The binder covered a broad surface of a DUF72 domain-containing protein from Xanthomonadales: a set of β-strands, one with backbone groups available for pairing, and the loops and helices around them. All structures and binding effects described here were predicted by computation, and none was measured.

Target sequence: MPTASPRRVAASRIRVGCAGWSIASTQRGLVGDGASQLARYATRFDAVEINSTFYRAHRASTYQRWADSVPTHFRFSAKLPRAITHDARLYGVAPLLQTFLDEVGHLGDTLGCLLVQLPPSLAFDARTATTFFAMLRRRWHRGIACEPRHVSW

Starting minibinder, 80 residues: MPFPYRYLRITVGGFTFAAYEDDDDVYVHAPSPSDDDDDDDPEMMMMMNADDDGAPLPPSVIEAADRSAPEAVAAYRRRR

The two are predicted to dock like this:
């Protein structure tokens, strides 16, 4: 670490984005040029939250295409599937989690963070929460962010 | 230590951002029509093509992301 250049090297990067990258054709003037919606989005923003992973799996080729569509500094955050957070409520989800991690792993270095949004009805259970987040941390070593929505958290 | 990973909702300029960080980066995401995932129509989301993620972003959300992000980051850093 050079002692003489603290601003760029010492400071964390701020990444600004939206949830989702769809921009209507009538709004194309809000972004730069690119071959796909994601490529155009990435001319203006440095990050994006993938919401569709909550609802459905995507093919490896889809993730690879997304990673190839963005600059090397751009980062995705991927929301965990509803099956894990809402249906199973974090309990007994090791196979589901592994399947998800295998899928999103095709984003490679462009995947910065996993987002764990919890249902408002899910009260805090220390055993379930500790087990789940320990398992997640063992299998995923980059960012983890969680939004609990029940007051007990 | 059950919960070191919390991300926060930060309201700036009438928009509620999701704010969080990893080791190196701070992320600030402007709101989306699908922020309340429990109420979304999952069949509609599955019918979207592979190049899209989510409903079209409103112009006001795109503008708020650029304009309000610095204030949202500052608020996040005070609260985290």
């Amino acid at each position: 670490m050079p002692t003489a250049s603290p601003r760029r090297v010492a400071a964390s990067r701020i990444r600004v984005g939206c949830a989702g990258w769809s921009i209507a054709s009538t709004q194309r003037g809000l972004v730069g040029d690119g071959a796909s919606q994601l490529a155009r989005y990435a001319t203006r923003f440095d990050a994006v939250e993938i919401n569709s992973t909550f609802y459905r799996a995507h093919r490896a080729s889809t993730y690879q295409r997304w990673a190839d569509s963005v600059p090397t500094h751009f980062r995705f955050s991927a929301k965990l599937p509803r099956a894990i957070t809402h249906d199973a409520r974090l309990y007994g989800v090791a196979p589901l989690l592994q399947t998800f991690l295998d899928e999103v792993g095709h984003l490679g270095d462009t995947l910065g963070c996993l987002l764990v949004q919890l249902p408002p009805s899910l009260a805090f259970d220390a055993r379930t929460a500790t087990t789940f987040f320990a398992m997640l941390r063992r299998r995923w070593h980059r960012g983890i962010a969680c939004e609990p929505r029940h007051v007990s958290w | 230590m059950p919960f070191p990973y919390r991300y926060l909702r930060i309201t700036v300029g009438g928009f509620t951002f999701a704010a969080y960080e990893d080791d190196d980066d701070v992320y600030v995401h402007a709101p989306s029509p699908s922020d309340d995932d429990d109420d979304d129509d999952p069949e509609m989301m599955m019918m979207m093509n592979a190049d899209d993620d989510g409903a079209p972003l409103p112009p006001s959300v795109i503008e708020a992301a650029d304009r309000s992000a610095p204030e949202a980051v500052a608020a996040y850093r005070r609260r985290r």

The binder's third strand paired with target R13 to G17, while its N-terminal loop ran along target C146. Each round made two substitutions in the baseline, the best binder so far, which was at first the starting design.

## Round 1: F3T and D25L

Binder F3, in the N-terminal loop, rested against target F133, C146 and W153, and D25, in the third strand, formed a salt bridge with target R15. With F3T and D25L, predicted affinity fell sharply. No reliable binding mode emerged, so the costs of removing the ring and the charge could not be separated.

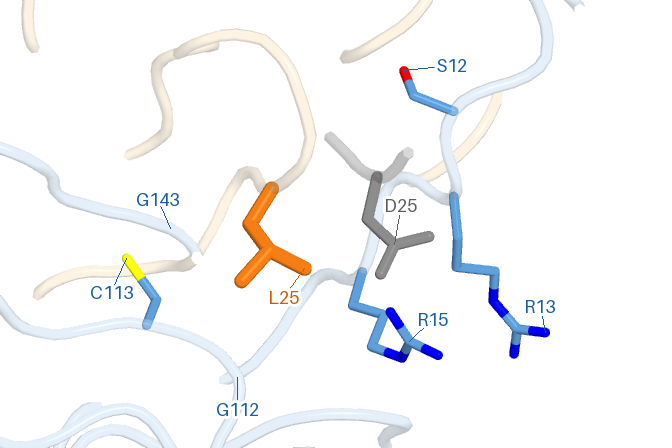
D25L near target R13, R15 and C113, with the old side chain gray, the new one orange and target residues blue. Only one of the repeated predictions is pictured each time, with dashes for its possible hydrogen bonds; the discussion ignores those that don't recur across predictions.

## Round 2: E21D and M45H

E21D shortened a second-strand residue that grazed target I144, and M45H replaced a first-helix residue lying against target Y55. The result was a large predicted loss. H45 still met Y55, but D21 had no stable partner, and binder S34 and P42 let go of target N51 and Y55. Those indirect losses may have contributed.

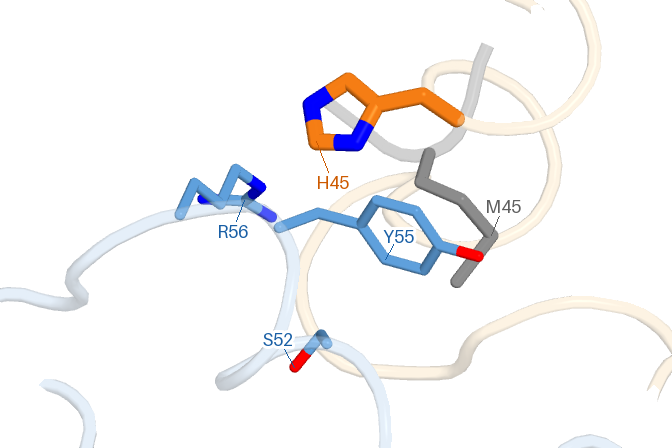
M45H beside target S52, Y55 and R56.

## Round 3: P42D and D53I

P42D changed a first-helix proline touching target Y55. D53I replaced a loop aspartate that nestled against target G20, W21 and I50 and hydrogen-bonded to W21, N51 and S52. The variant scored far below the baseline and could not be placed with confidence. A branched, nonpolar side chain may have fitted poorly at 53, though the proline's loss could also have mattered.

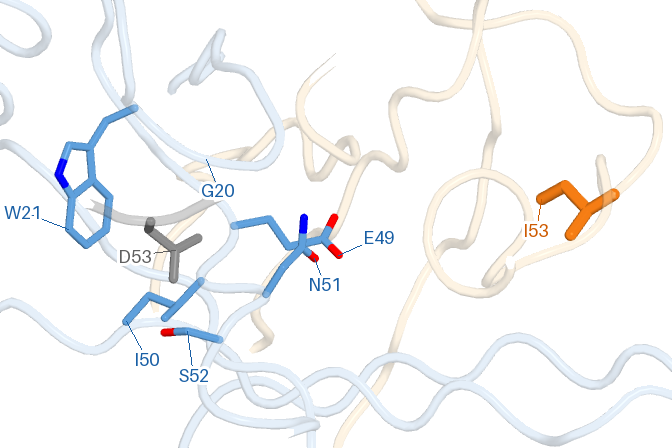
D53I overlaid on the baseline's pose, near target W21, N51 and S52.

## Round 4: F3I and Y5I

F3I and Y5I removed two rings from the N-terminal loop. Both had touched target F133, with F3 also reaching C146 and W153, and Y5 contacting I144 and hydrogen-bonding to R137. Predicted affinity decreased. I3 kept only F133, and I5 only its backbone bond to target C146, suggesting that isoleucines covered this hydrophobic patch less well.

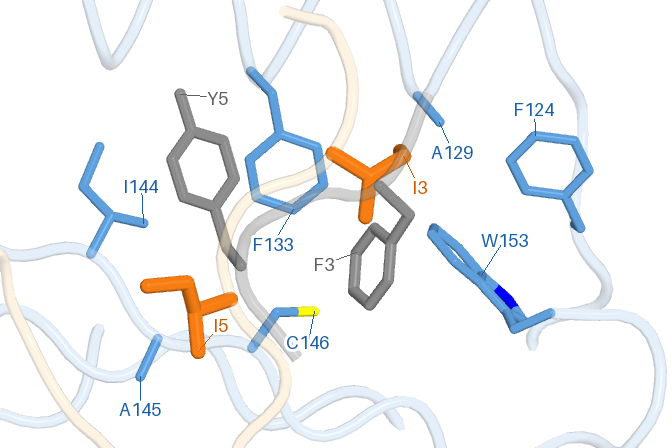
F3I and Y5I among target F133, I144, C146 and W153.

## Round 5: F3S and M45L

F3S took the ring away from target F133, C146 and W153, while M45L altered a helix contact with target Y55. Predicted affinity was essentially unchanged. Neither new residue held a lasting contact, but binder M48 reached Y55 and A30 gained a backbone bond to target A19, possibly compensating. The baseline was kept.

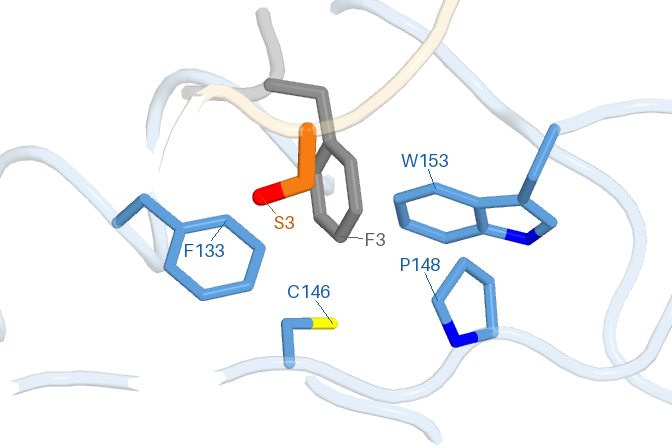
F3S facing target F133, C146, P148 and W153.

## Round 6: R9F and D38E

Binder R9, in the first strand, formed a salt bridge with target E147, and loop residue D38 bonded to target H86 and R149. R9F with D38E proved far inferior by the score. The model found no convincing pose. Phenylalanine cannot replace an ion pair, and the longer glutamate may have misplaced its charge.

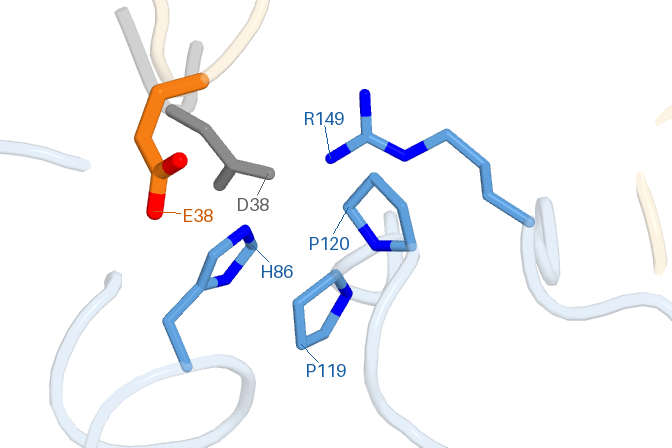
D38E superimposed on the baseline's pose, near target H86 and R149.

## Round 7: Y20A and L57F

Y20A removed a second-strand tyrosine that hydrogen-bonded to target S77 and covered C113, L115 and A145. L57F enlarged a loop leucine seated against target C18, W21 and Y41. Predicted affinity fell steeply, and the complex was too uncertain to interpret. A cavity at one site and crowding at the other were both plausible.

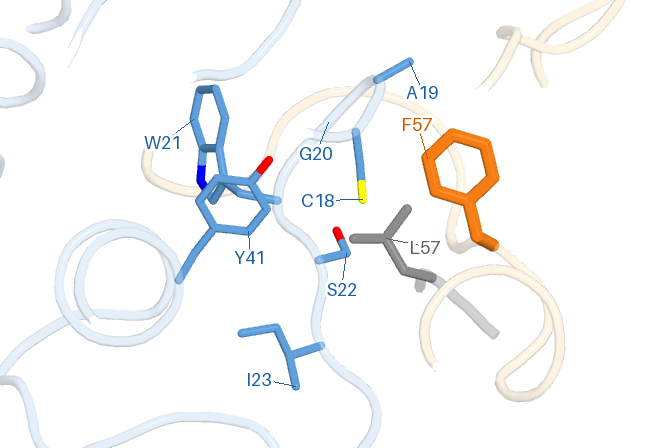
L57F next to target C18, W21 and Y41.

## Round 8: H29F and D53G

H29F changed a third-strand histidine lying over target G17, C18, V48 and E49. D53G removed the loop side chain beside target W21, N51 and S52. Predicted affinity rose, and this became the baseline. F29 additionally reached target A47 and S77, G53 kept the backbone bond to W21, and binder D36 gained a salt bridge with target R149. Broader ring contact or relief from burying a charge at 53 could explain the gain.

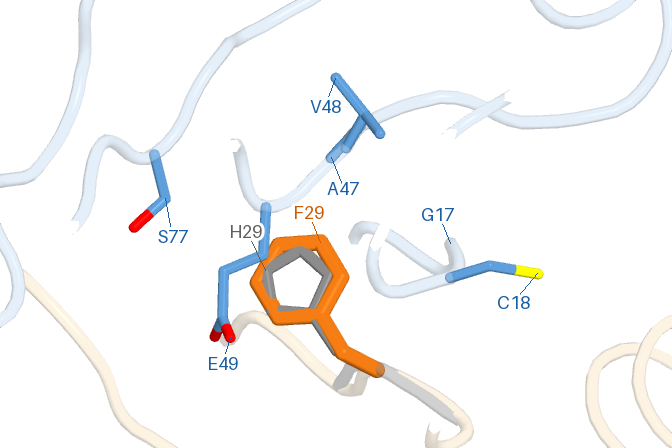
H29F over target G17, C18, A47, V48, E49 and S77.

## Round 9: D24E and S32P

D24E lengthened a loop residue whose backbone bonded to target R13, and S32P stiffened the loop touching target A19. The variant scored level with the baseline and was not carried forward. Both contacts survived, probably because neither required the original side chain.

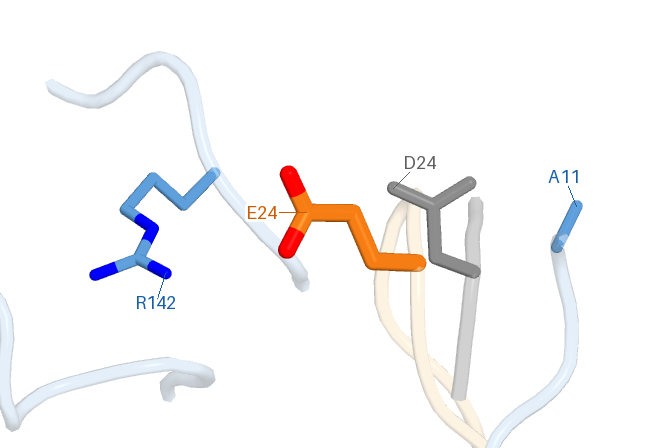
D24E near target A11 and R142.

## Round 10: D25N and F29H

In the third strand, D25N neutralized the salt-bridge partner of target R15, and F29H restored histidine over target G17, C18 and A47 to E49. A predicted gain made this the new baseline. N25 hydrogen-bonded to R15, H29 bonded to the backbone of C18, and binder Y7 recovered its backbone bond to target C146. Neutral hydrogen bonding seemed to suit this strand, although neither substitution was tested alone.

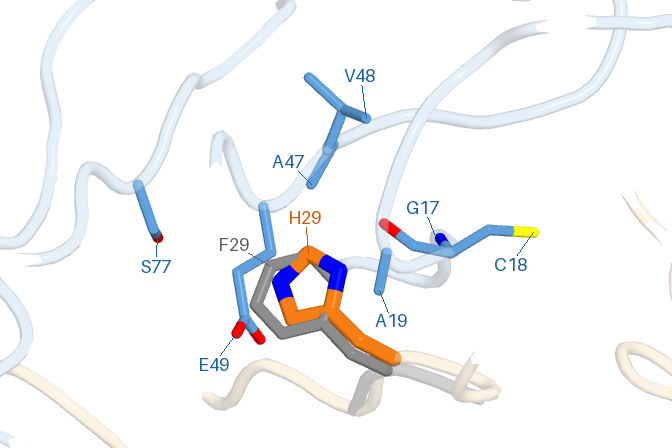
F29H beside target G17, C18, A47 and E49.

## Round 11: S32P and P56E

S32P and P56E changed loop residues that only brushed the target, the first at A19 and the second at S22 and A24. Predicted affinity held steady, and the baseline stayed. P32 settled against target A19, E49 and N51, and E56 against A24, but these added contacts brought no evident benefit.

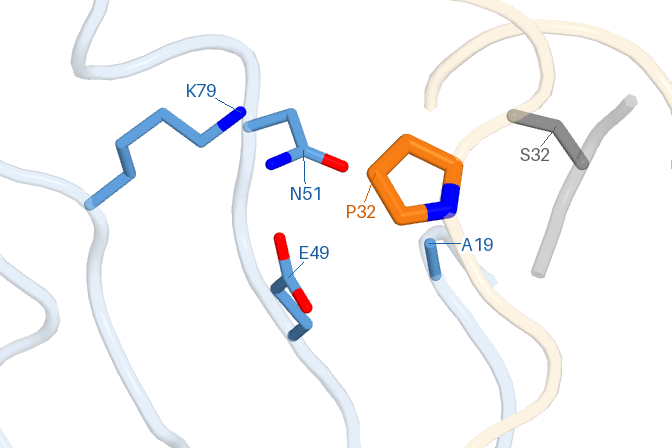
S32P with target A19, E49, N51 and K79.

## Round 12: D52G and D66E

D52G removed a loop aspartate that bonded to target R56 and H58 and touched W66. D66E lengthened the second-helix partner of target R44. There was no appreciable predicted gain or loss, and neither was retained. G52 made little contact, while E66 kept the salt bridge and lay along R44. Either the D52 contacts were dispensable or gains along the helix offset them.

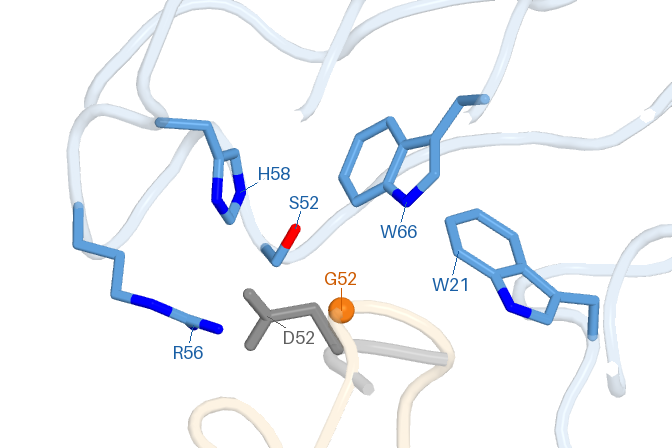
D52G near target R56, H58 and W66.

## Round 13: M45K and D66E

M45K put a charge on a first-helix position that now lacked a stable contact, and D66E again extended the acid paired with target R44. The variant roughly tied with the baseline, which was kept. K45 reached target Y55 but sat near the positive R82, while E66 held R44 and touched target F45. Repulsion may have cancelled the extra packing.

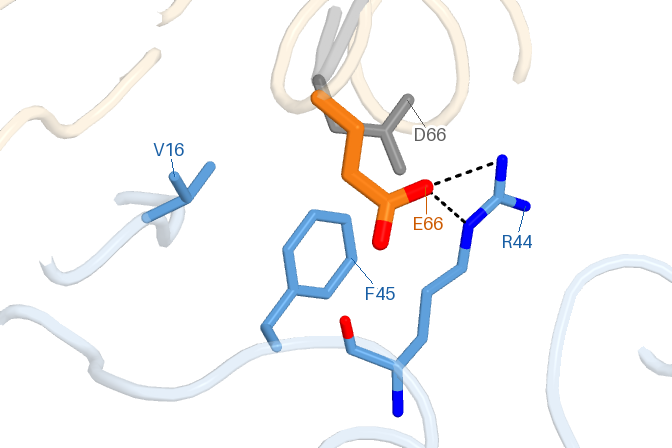
D66E alongside target V16, R44 and F45.

## Round 14: D35N and L57W

D35N neutralized a loop aspartate paired with target K79 but close to the negative E49. L57W enlarged the leucine against target C18, G20, W21 and Y41. Predicted affinity decreased greatly. N35 had no steady partner, and W57 exchanged G20 and W21 for target I23, Q27 and F45. Both the lost ion pair and the shifted packing may have hurt.

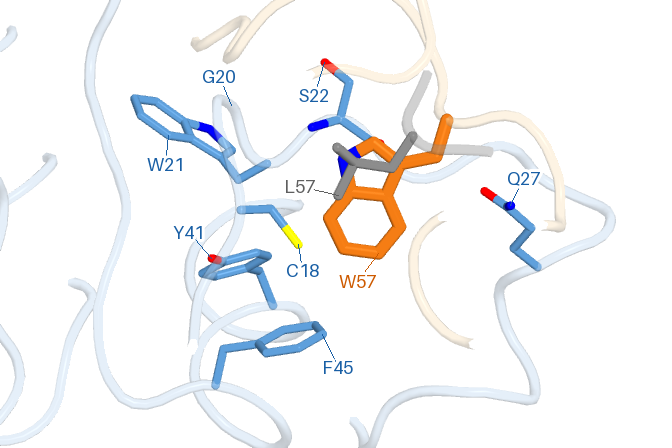
L57W among target C18, W21, Q27, Y41 and F45.

## Round 15: R9V and D35N

R9V and D35N replaced the strand and loop residues that formed salt bridges with target E147 and K79, respectively. The pair scored below the baseline. V9 scarcely reached E147 and N35 again held nothing, consistent with these target residues favoring oppositely charged partners.

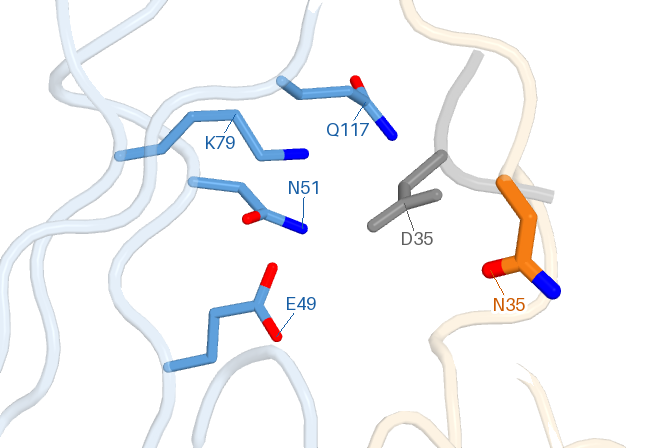
D35N near target E49, N51, K79 and Q117.

## Round 16: V28Y and A64G

V28Y enlarged a third-strand valine that touched target V16 and paired with the backbone of R15 and G17. A64G changed a second-helix alanine grazing target R44. A large predicted loss followed. Y28 kept those contacts and added target I14, so its own contacts did not explain the result. Strain from the ring, or a helix loosened by glycine, might have been responsible.

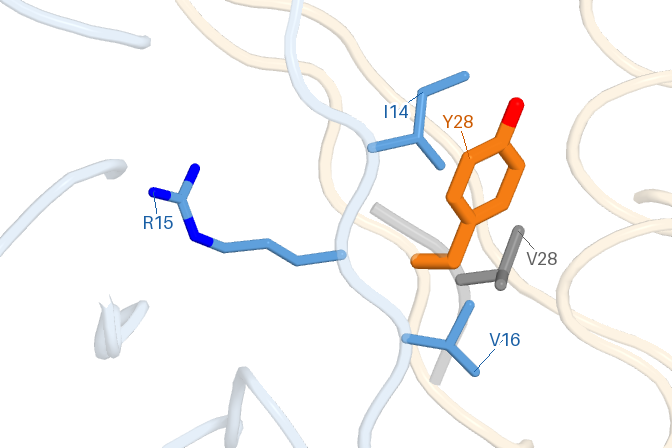
V28Y against target I14, R15 and V16.

## Round 17: A18R and D37E

A18R, in the second strand, and D37E, in a loop, lengthened residues in marginal contact with target E49 and Y55, respectively. The variant was inferior by the score. R18 formed salt bridges with target E49 and E147, but E37 found no partner, and binder Y27, V28 and H29 each lost some packing. Accommodating arginine may have disturbed that neighboring strand.

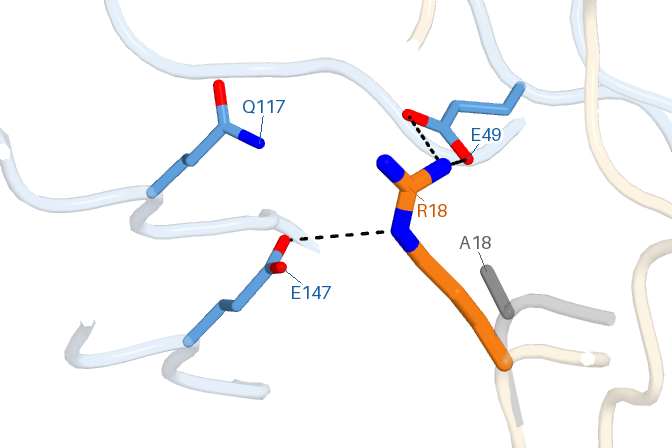
A18R with target E49, Q117 and E147.

## Round 18: N25L and L57F

N25L replaced the strand amide bonded to target R15, and L57F put a ring in place of the leucine against target C18, G20, W21 and Y41. Predicted affinity fell heavily, leaving no dependable pose. Leucine at 25 and phenylalanine at 57 had each accompanied an earlier large loss, so either could have been the cause.

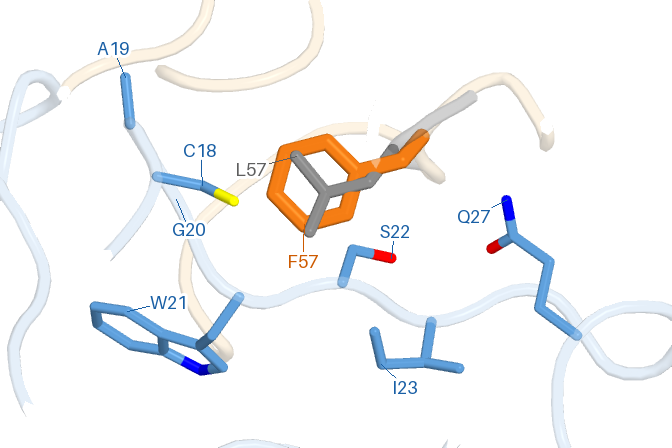
L57F near target C18, W21, I23 and Q27.

## Round 19: L57Y and R77Y

L57Y replaced the same loop leucine, whose backbone also bonded to target S22, and R77Y changed a second-helix residue skimming target I14. The outcome was a predicted loss. Y57 hydrogen-bonded to the backbone of target G20 but left W21 and Y41, and Y77 only grazed target S12. Binder G53 also lost its backbone bonds to target W21 and S22, suggesting that the ring at 57 displaced the loop.

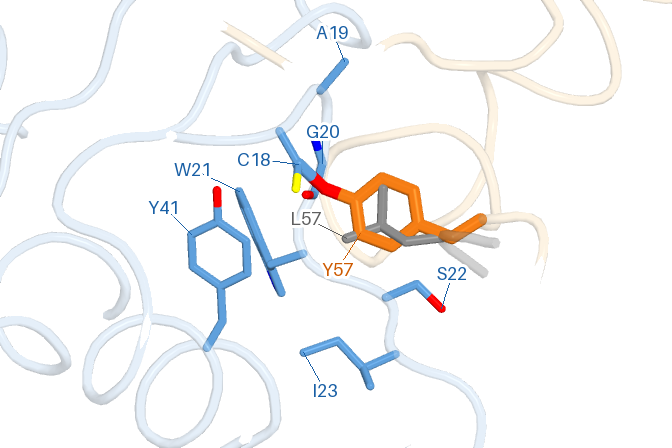
L57Y beside target C18, G20, W21, S22 and Y41.

## The final design and what the target favors

The best design came from round 10. It carried D25N and D53G, scored far above the starting design and had a confidently predicted interface.

Final sequence: MPFPYRYLRITVGGFTFAAYEDDDNVYVHAPSPSDDDDDDDPEMMMMMNADDGGAPLPPSVIEAADRSAPEAVAAYRRRR

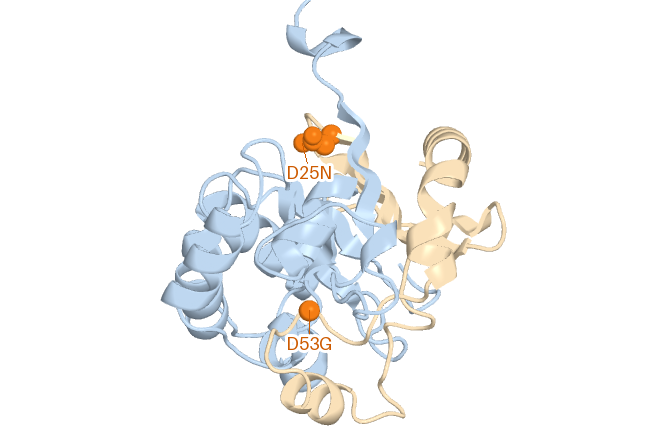
The final complex, with the target pale blue, the binder pale orange and side chains that differ from the start as orange spheres.

The predictions favored a binder whose residues 24 to 30 paired with the backbone of target R13 to A19. Along that stretch, the best combination was a neutral amide at 25 facing target R15, a compact valine at 28 and a hydrogen-bonding histidine at 29. Beside target W21 and S22, they favored glycine at binder position 53 and leucine at 57.

Binder tyrosines 5, 7 and 20 lined the strands around target C146 and L115, whereas the ring at 3 could be spared in one pairing. Binder R9, D35 and an acid at 66 complemented target E147, K79 and R44. Positions 24, 32, 52 and 56 tolerated the changes tried.

Because substitutions came in pairs, preferences at single positions remain inferences. The predictions argued most consistently against aromatic residues at 57, leucine at 25 and removal of the charges at 9 and 35. They favored preserving the backbone pairing and its surrounding packing over adding contacts with bulkier side chains.